The target is the desulfoferrodoxin ferrous iron-binding domain-containing protein of Methermicoccus shengliensis: MVDAVLKKVNRPTGELNDFQKKHIPVIDAPERVRADEAFEVSVTVGEWVKHPNELGHFIEWIELYCGDVLLTRADLGPVLADPKVVFRIRLDESGTLRAVAKCNLHGVWESTKEIAVE

The starting binder is an antibody Fv, its heavy and light chains each numbered sequentially: VH: EVQLVESGGGLVKPGGSLRLSCAASGFTVSEAIMNWVRQAPGKGLEWVGRITNKNVVDPTDYAAPVKGRFTISRDDSKNTLYLQMNSLKSEDTAVYYCTTYYDSDSSDNSFHYWGQGTLVTVSS VL: QSVLTQPPSVSGAPGQRVTISCTGSSSYIGRYYVVYWYQQLPGTAPKLIIYGNNKRPSGVPDRFSASKSGPSASLAITGLQAEDEADYYCQSVDVYNSDLNVFGTGTKVTVL

Predicted complex (target, then binder):
Amino acid sequence: MVDAVLKKVNRPTGELNDFQKKHIPVIDAPERVRADEAFEVSVTVGEWVKHPNELGHFIEWIELYCGDVLLTRADLGPVLADPKVVFRIRLDESGTLRAVAKCNLHGVWESTKEIAVE
Amino acid sequence: EVQLVESGGGLVKPGGSLRLSCAASGFTVSEAIMNWVRQAPGKGLEWVGRITNKNVVDPTDYAAPVKGRFTISRDDSKNTLYLQMNSLKSEDTAVYYCTTYYDSDSSDNSFHYWGQGTLVTVSS
Amino acid sequence: QSVLTQPPSVSGAPGQRVTISCTGSSSYIGRYYVVYWYQQLPGTAPKLIIYGNNKRPSGVPDRFSASKSGPSASLAITGLQAEDEADYYCQSVDVYNSDLNVFGTGTKVTVL
């Protein structure tokens, strides 16, 4: 048995069911931004189908990447912190925003959004 | 009626391996969050690990003392949960129970259904 | 890592009330923990008797009750009966380390 357990990310494709919709992070960001000018990116888990936010079932954290580079992360307290975070970032080149979120029961989930830098 | 039946326990030497089974009826294991809990003789209950429902990549979590040595899996066609135990130590001697949450989508993390347990003895 | 501490034993005469405490080793017990309770009769698997801090599953007598206040949780058995002689465990989830389910140290209830 391979003894290295690597946490892998759920990236469902095609038509999503409700289980997938409650876990897939939703990125709200401009399609185009200017290089090195700050802008906001909103990431929400449970936008399409509400995710529980209770002590036994909640979203632990949300991370935001551009490509493979981690930009920022929010650790969420259960119950009191809803799984919606607004990050203020800057970019110097076009790329793929990747939002990554963990549910304490159902693993790690990812979505992407292209962003152009002018 | 929900029923969980563990099997595969026995005597094994330190460094050895053993695979436990938990046959389930009355519900579908792939739709549930299945857990292993153990109890050393004369001691309290200790959580071992879990496997969450289907359609989740990397669905298992383990307690620190067993991480890297134990692997939880299931066979959906047999509705059966497994615990593969490798590199066994005397500290792993215990009755092993399979158990499940009431509902995998619920925020209720109670262990509502339990099997009868199967004894694993790790001894020279 | 969280530890849930219970007294090793409590005892009472038939008809009396006994209580079992469950206390976290740190500030984790409070509004952010949900506590569950299990009864284990000799030679048997544990049985859920309290969930969601204070709720009883169907078939559990109402002489079993539980509460949580501040950093502590408590199980009470009123009208103590001989069949209540068992081991009792609290359980919670460490919400800041979601990889762990935590059981209490266990309490033996003796009926005198």
């Amino acid at each position: 048995m391979v003894d290295a357990v690597l946490k892998k990310v759920n990236r469902p494709t095609g038509e999503l069911n409700d289980f997938q919709k409650k876990h897939i992070p939703v990125i709200d960001a401009p399609e185009r931004v200017r290089a090195d000018e700050a802008f906001e990116v909103s990431v929400t888990v449970g936008e399409w189908v509400k995710h529980p936010n209770e002590l036994g079932h909640f979203i632990e954290w949300i991370e935001l990447y551009c490509g493979d580079v981690l930009l920022t992360r929010a650790d969420l307290g259960p119950v009191l912190a809803d799984p919606k975070v607004v990050f203020r970032i800057r970019l110097d080149e076009s790329g793929t925003l990747r939002a990554v979120a963990k549910c304490n029961l159902h693993g790690v989930w990812e979505s992407t959004k292209e962003i152009a830098v002018e | 009626e929900v029923q969980l039946v563990e099997s595969g326990g026995g005597l094994v030497k330190p460094g050895g391996s053993l695979r436990l089974s938990c046959a389930a009826s009355g519900f579908t294991v792939s739709e549930a969050i299945m857990n292993w809990v153990r109890q050393a003789p004369g001691k309290g209950l200790e959580w071992v690990g879990r496997i969450t429902n289907k359609n989740v990549v990397d669905p298992t979590d383990y307690a620190a003392p067993v991480k890297g040595r134990f692997t939880i899996s299931r066979d959906d066609s047999k509705n059966t949960l497994y615990l593969q135990m490798n590199s066994l130590k005397s500290e792993d001697t215990a009755v092993y129970y399979c158990t499940t949450y009431y509902d995998s989508d619920s925020s209720d993390n109670s262990f509502h259904y339990w099997g009868q347990g199967t004894l694993v003895t790790v001894s020279s | 890592q969280s530890v849930l501490t219970q007294p090793p034993s409590v005892s009472g005469a038939p008809g009396q009330r006994v209580t079992i405490s469950c206390t976290g080793s740190s500030s984790y017990i409070g509004r952010y923990y949900v506590v569950y309770w299990y009864q284990q009769l000799p030679g048997t698997a544990p049985k859920l008797i309290i969930y969601g801090n204070n709720k009883r599953p169907s078939g559990v007598p109402d002489r079993f009750s539980a509460s949580k206040s501040g950093p502590s949780a408590s199980l009470a058995i009123t009208g103590l009966q001989a069949e209540d002689e068992a081991d009792y465990y609290c359980q919670s989830v460490d919400v800041y380390n979601s990889d762990l389910n935590v059981f209490g140290t266990g309490t033996k209830v003796t009926v005198l």

The site is mostly loops. At the outset, heavy CDR-H2 meets target Lys8 to Asn10, Phe19 and Asn104 to His106. CDR-H3 reaches target Glu54 and Gly56, while the light chain lies against target Leu55, Glu60 and Pro78. All structures and outcomes here are computed predictions, not measurements.

## Variant 1

Q: Is heavy R50S predicted to sacrifice binding strength?

A: Yes, severely. Heavy Arg50 in CDR-H2 hydrogen-bonds to the backbone of target Asn104. Serine probably lacks the reach, though the variant has no reliable pose to confirm this. The starting design remains the current lead.

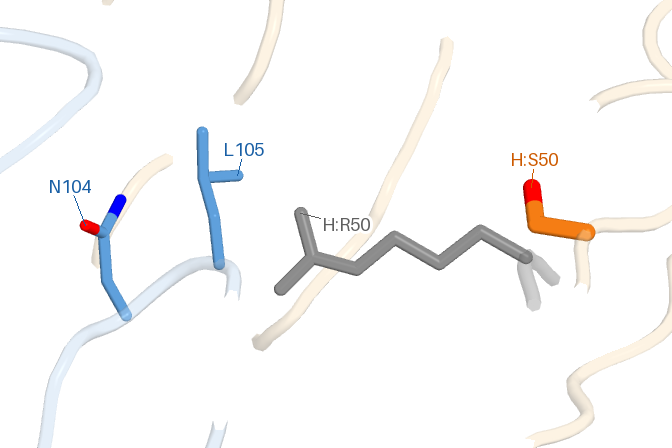
Heavy R50S near target Asn104 and Leu105, with the old side chain gray, the new one orange and target residues blue. Here and below, any dashes link polar atoms that lie close in one sampled model; the discussion ignores those that don't recur across predictions.

## Variant 2

Q: Is heavy K54L predicted to be beneficial, detrimental or neutral?

A: Strongly detrimental, so it is dropped. Heavy Lys54 in CDR-H2 only grazes target Phe19, and with leucine the binder cannot be placed with confidence. So faint a contact does not explain the loss.

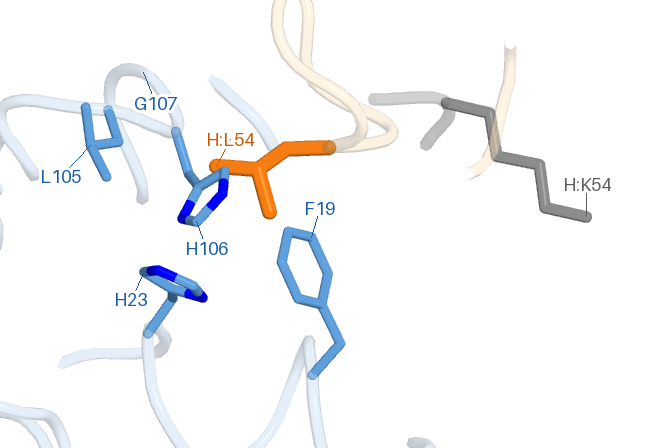
Heavy K54L, laid onto the earlier pose, near target Phe19 and His106.

## Variant 3

Q: With heavy N53H, does the modelled binder hold on any differently?

A: Yes, much better, and this becomes the current lead. Heavy Asn53 hydrogen-bonds to target His106, whereas histidine rests against target Phe19, plausibly a good pairing of rings. Heavy Asn55 also gains contact with Phe19 and a hydrogen bond to target Asn17. The improvement comes despite lost hydrogen bonds from heavy Arg50, Thr52 and Ser107.

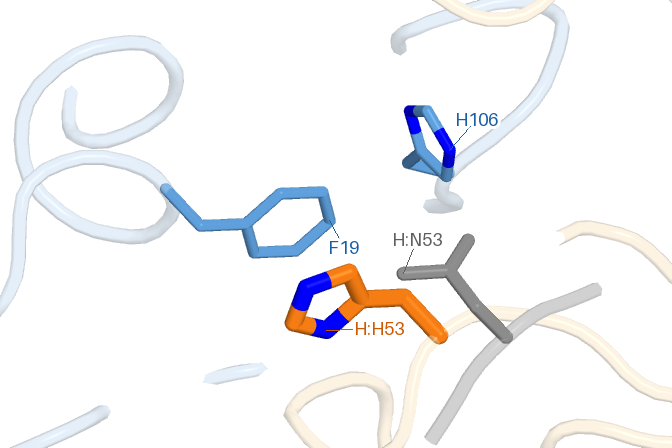
Heavy N53H beside target Phe19 and His106.

## Variant 4

Q: Does heavy H53V sacrifice predicted strength?

A: Yes, so His53 stays. Valine still touches target Phe19, and heavy Arg50 and Thr52 recover their hydrogen bonds, but heavy Asn55 loses target Asn17 and Phe19. The histidine ring seems to support that neighbouring patch better than a branched hydrocarbon does.

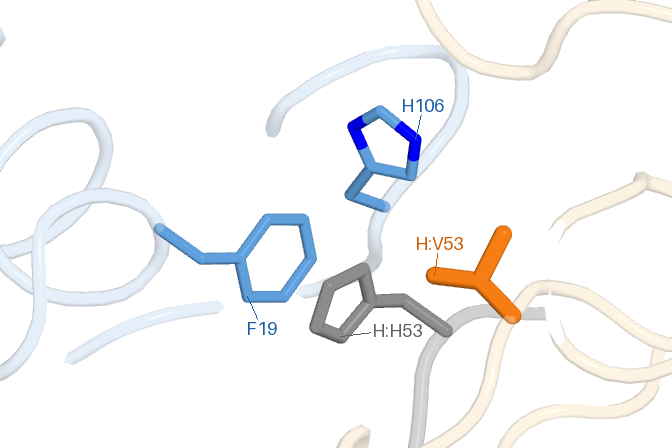
Heavy H53V beside target Phe19 and His106.

## Variant 5

Q: Which label fits the prediction for heavy T52H: beneficial, detrimental or neutral?

A: Detrimental, by a wide margin, and it is discarded. Heavy Thr52 in CDR-H2 brushes target Leu105 and His106. Histidine yields no dependable pose, perhaps because its ring is too bulky here.

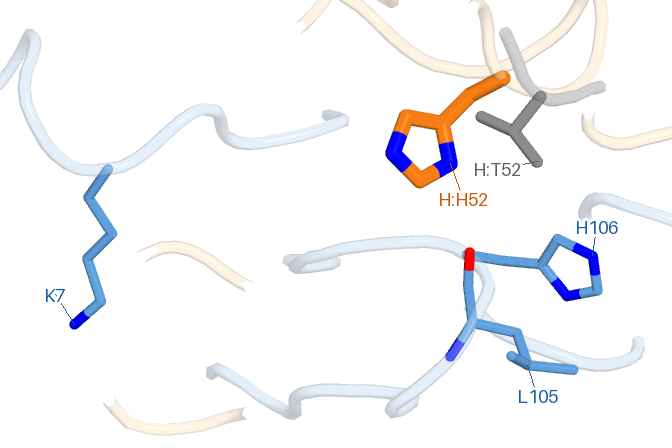
Heavy T52H near target Lys7, Leu105 and His106.

## Variant 6

Q: If we swap in heavy T52D, does the predicted hold change?

A: Yes, it improves, making this the current lead. Where threonine makes glancing contact, aspartate sits against target His106 and hydrogen-bonds to it. A short carboxylate is a natural partner for a histidine NH, which likely explains the gain. Heavy Ile33, Asn55 and Tyr101 also pick up contacts with target His106, Gln20 and Leu105, respectively.

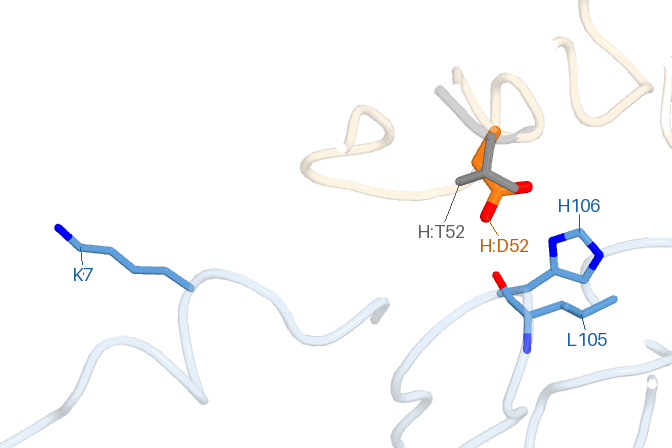
Heavy T52D near target Lys7, Leu105 and His106.

## Variant 7

Q: Does heavy V57I cost any computed binding strength?

A: No, strength is preserved, and the current lead stands. Either residue lies against target Lys8 and Asn10, with a backbone hydrogen bond to Asn10 that needs no particular side chain. Heavy Tyr101 and Asp103 lose contacts without evident cost.

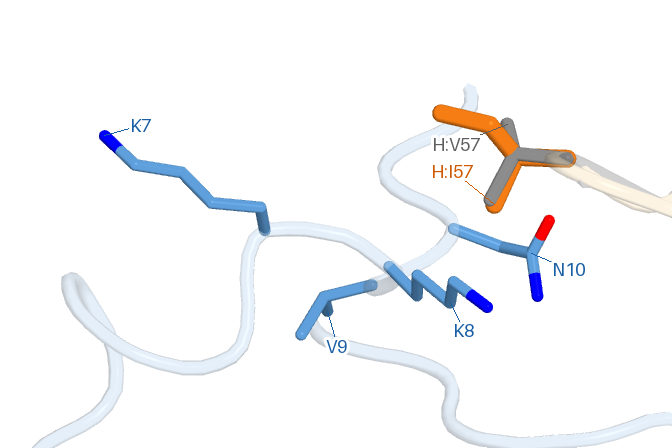
Heavy V57I alongside target Lys7 to Asn10.

## Variant 8

Q: Together, are heavy D52P, heavy Y101T and light Y96I predicted to be beneficial, detrimental or neutral?

A: Strongly detrimental, and none is kept. Heavy Pro52 gives up the hydrogen bond to target His106, and heavy Thr101 loses target Leu105. In CDR-L3, light Ile96 only skims target Phe58 and Glu60, where tyrosine sits snugly. This variant alone cannot apportion the blame.

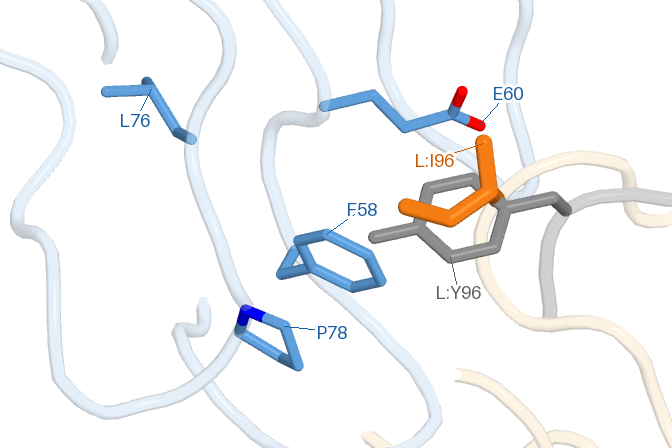
Light Y96I near target Phe58, Glu60, Leu76 and Pro78.

## Variant 9

Q: With heavy V56A, is the binder expected to hold on differently?

A: Yes, it loses much of its hold, so valine stays. Heavy Val56 in CDR-H2 nestles against target Phe19 and His106, which alanine scarcely reaches, and heavy Asn55 loses target Gln20. Valine's extra methyl groups probably fill space beside these rings.

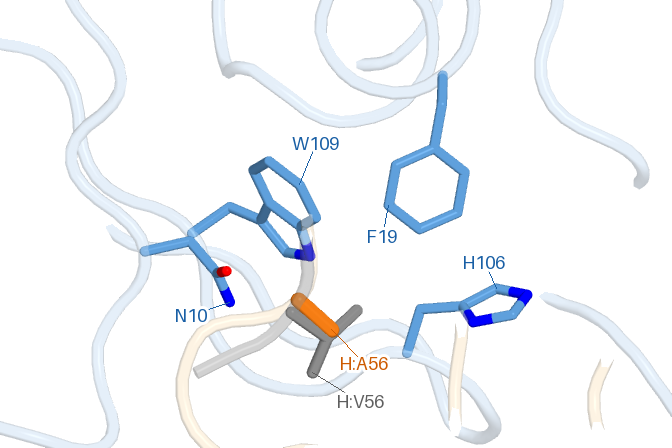
Heavy V56A among target Asn10, Phe19, His106 and Trp109.

## Variant 10

Q: Is heavy S106G predicted to sacrifice strength?

A: No, strength is about equal, and the current lead is unchanged. Heavy Ser106 in CDR-H3 grazes target Glu54, while glycine forms a backbone hydrogen bond to target His57. Heavy Asp105 loses its salt bridge to target Lys22, and heavy Tyr101 loses target Leu105, so the changes may cancel.

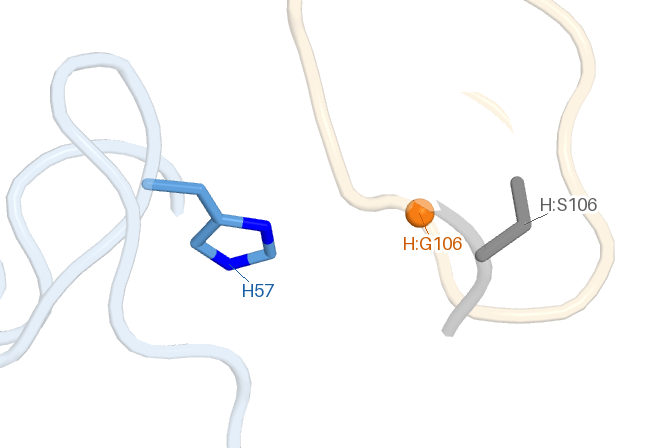
Heavy S106G near target His57, with the old binder laid onto the new pose.

## Variant 11

Q: Choose a predicted label for heavy D103H: beneficial, detrimental or neutral?

A: Neutral, and it is not adopted. Heavy Asp103 in CDR-H3 hydrogen-bonds to target His57, whereas histidine only brushes His57 and target Glu54. The bond appears dispensable, as variant 7 also suggests.

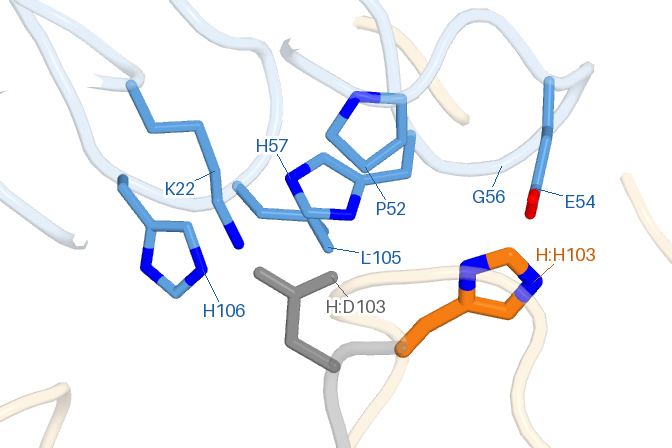
Heavy D103H near target Glu54, His57 and their neighbours.

## Variant 12

Q: If we swap in heavy Y101V, does the modelled hold differ?

A: Not really, so the current lead stays. Tyrosine in CDR-H3 leans on target Leu105, while valine has no lasting contact. Heavy Asn109 moves against Leu105 instead, which may compensate.

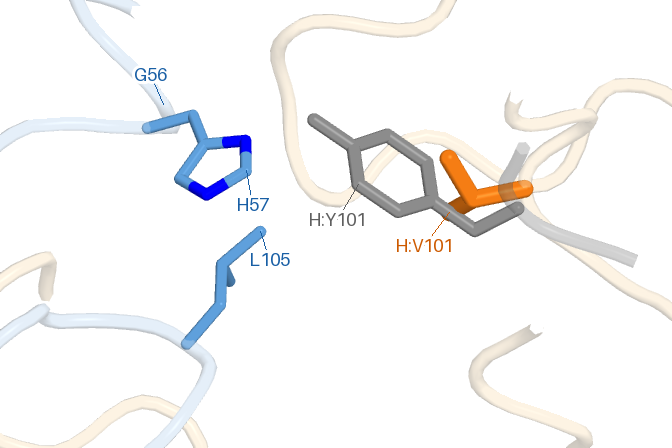
Heavy Y101V near target Gly56, His57 and Leu105.

## Variant 13

Q: Do heavy Y101L, light V93Y and light V95T together sacrifice predicted strength?

A: No, strength improves, and all three enter the current lead. In CDR-L3, light Val93 has no lasting contact, but the longer tyrosine hydrogen-bonds to target Asn104 and the backbone of target Gly56. Light Thr95 gives up valine's contacts with target Phe58 and Asn104, and heavy Leu101 lets go of target Leu105.

The pose shifts: light Asp99 gains a salt bridge to target Lys102, heavy Arg50 bonds to the Leu105 backbone, and heavy Val56 leaves target His106. Tyr93 is a plausible contributor, but no mutation can be credited separately.

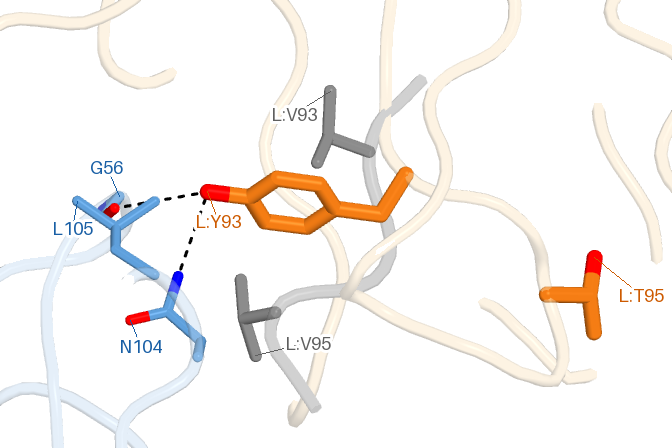
Light V95T and V93Y near target Gly56, Asn104 and Leu105, with the old binder laid onto the new pose.

## Variant 14

Q: On its own, is heavy D52P predicted to be beneficial, detrimental or neutral?

A: Strongly detrimental, so Asp52 stays. Proline cannot reproduce aspartate's hydrogen bond to target His106, and its rigid ring may distort the loop. The pose moves, breaking the bonds from heavy Arg50 to target Leu105 and from light Tyr93 to target Asn104. This mutation could therefore account for much of the loss in variant 8.

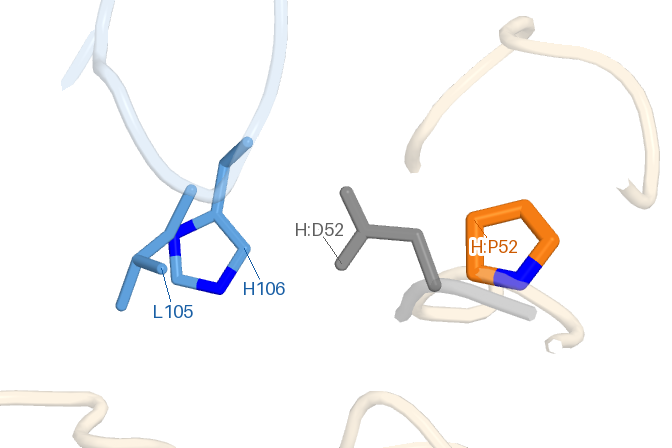
Heavy D52P beside target Leu105 and His106.

## Variant 15

Q: Does heavy Y102P change how well the binder is expected to hold?

A: Not really, and the current lead is retained. Neither residue at this CDR-H3 position keeps contact with the target, which probably explains why even proline is tolerated.

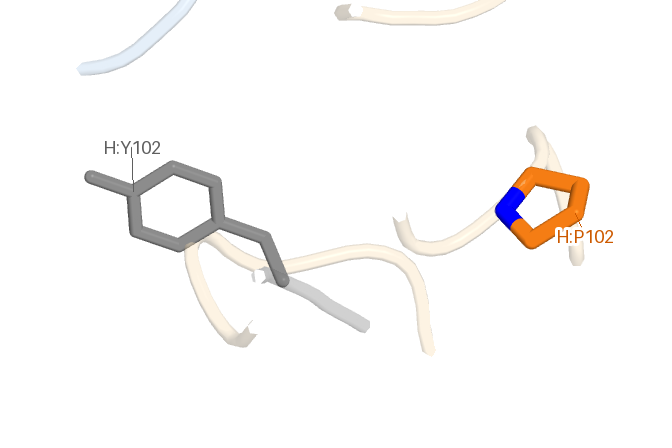
Heavy Y102P, with the old binder laid onto the new pose and no target residue close enough to draw.

## Variant 16

Q: Does light G30Q sacrifice computed strength?

A: No, strength is preserved, but the mutation is not carried forward. Neither glycine nor glutamine engages the target from this CDR-L1 position, so the added amide apparently finds no partner.

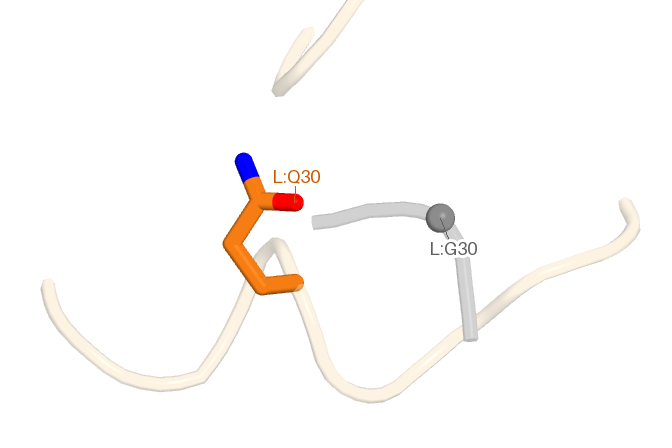
Light G30Q, with the old binder laid onto the new pose and no target residue within drawing range.

## Variant 17

Q: In the current lead, is heavy V56A predicted to be beneficial, detrimental or neutral?

A: Strongly detrimental again, and it is rejected. Both valine and alanine touch target Phe19 here, and heavy Asp105 even gains a hydrogen bond to target His106. The contacts do not explain the loss, though poorer filling of space would fit both alanine variants.

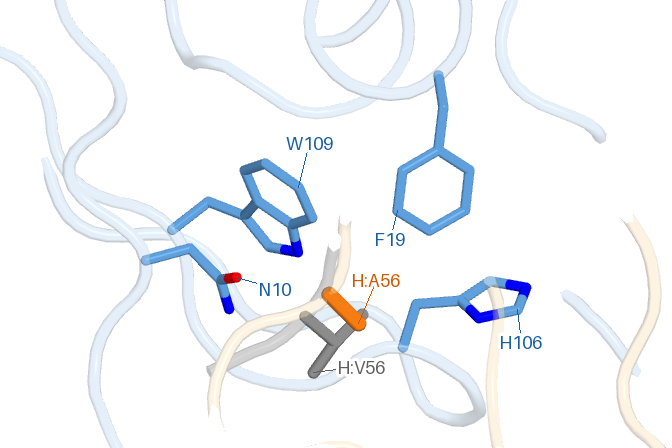
Heavy V56A among target Asn10, Phe19, His106 and Trp109.

## What the target wants

The best design is variant 13, with a confidently modelled interface and far better predicted binding than the start. It carries heavy T52D, N53H and Y101L, plus light V93Y and V95T: VH: EVQLVESGGGLVKPGGSLRLSCAASGFTVSEAIMNWVRQAPGKGLEWVGRIDHKNVVDPTDYAAPVKGRFTISRDDSKNTLYLQMNSLKSEDTAVYYCTTLYDSDSSDNSFHYWGQGTLVTVSS VL: QSVLTQPPSVSGAPGQRVTISCTGSSSYIGRYYVVYWYQQLPGTAPKLIIYGNNKRPSGVPDRFSASKSGPSASLAITGLQAEDEADYYCQSYDTYNSDLNVFGTGTKVTVL

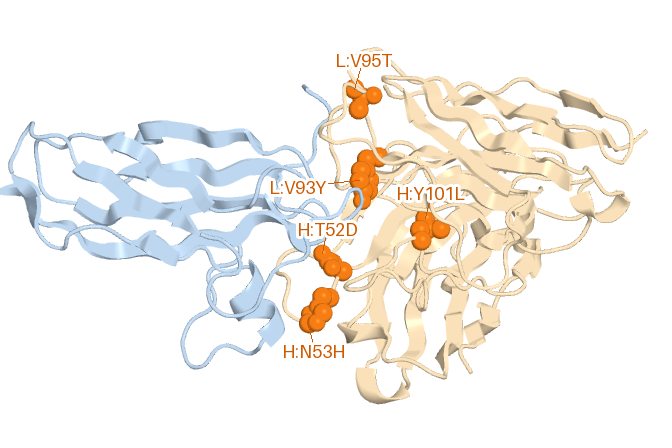
The final complex, with the target pale blue, the binder pale orange and side chains that differ from the start as orange spheres.

The predictions favor an interface centred on heavy CDR-H2. They prefer a short hydrogen-bond acceptor, heavy Asp52, facing target His106, and a ring at heavy 53 with valine's bulk at heavy 56 against target Phe19. Heavy Arg50 and Lys54 are best kept, though the reasons are less clear. Heavy 57 bonds to target Asn10 through its backbone and accepts valine or isoleucine.

Around this core, the favored design pairs heavy Asp61, heavy Asp105 and light Asp99 with target Lys7, Lys22 and Lys102, respectively. Light Tyr93 reaches target Gly56 and Asn104, although its benefit is seen only in combination. Heavy 101, 102, 103 and 106 and light 30 tolerate the single mutations tried.

The predictions argue against serine at heavy 50, histidine or proline at heavy 52, asparagine or valine at heavy 53, leucine at heavy 54 and alanine at heavy 56.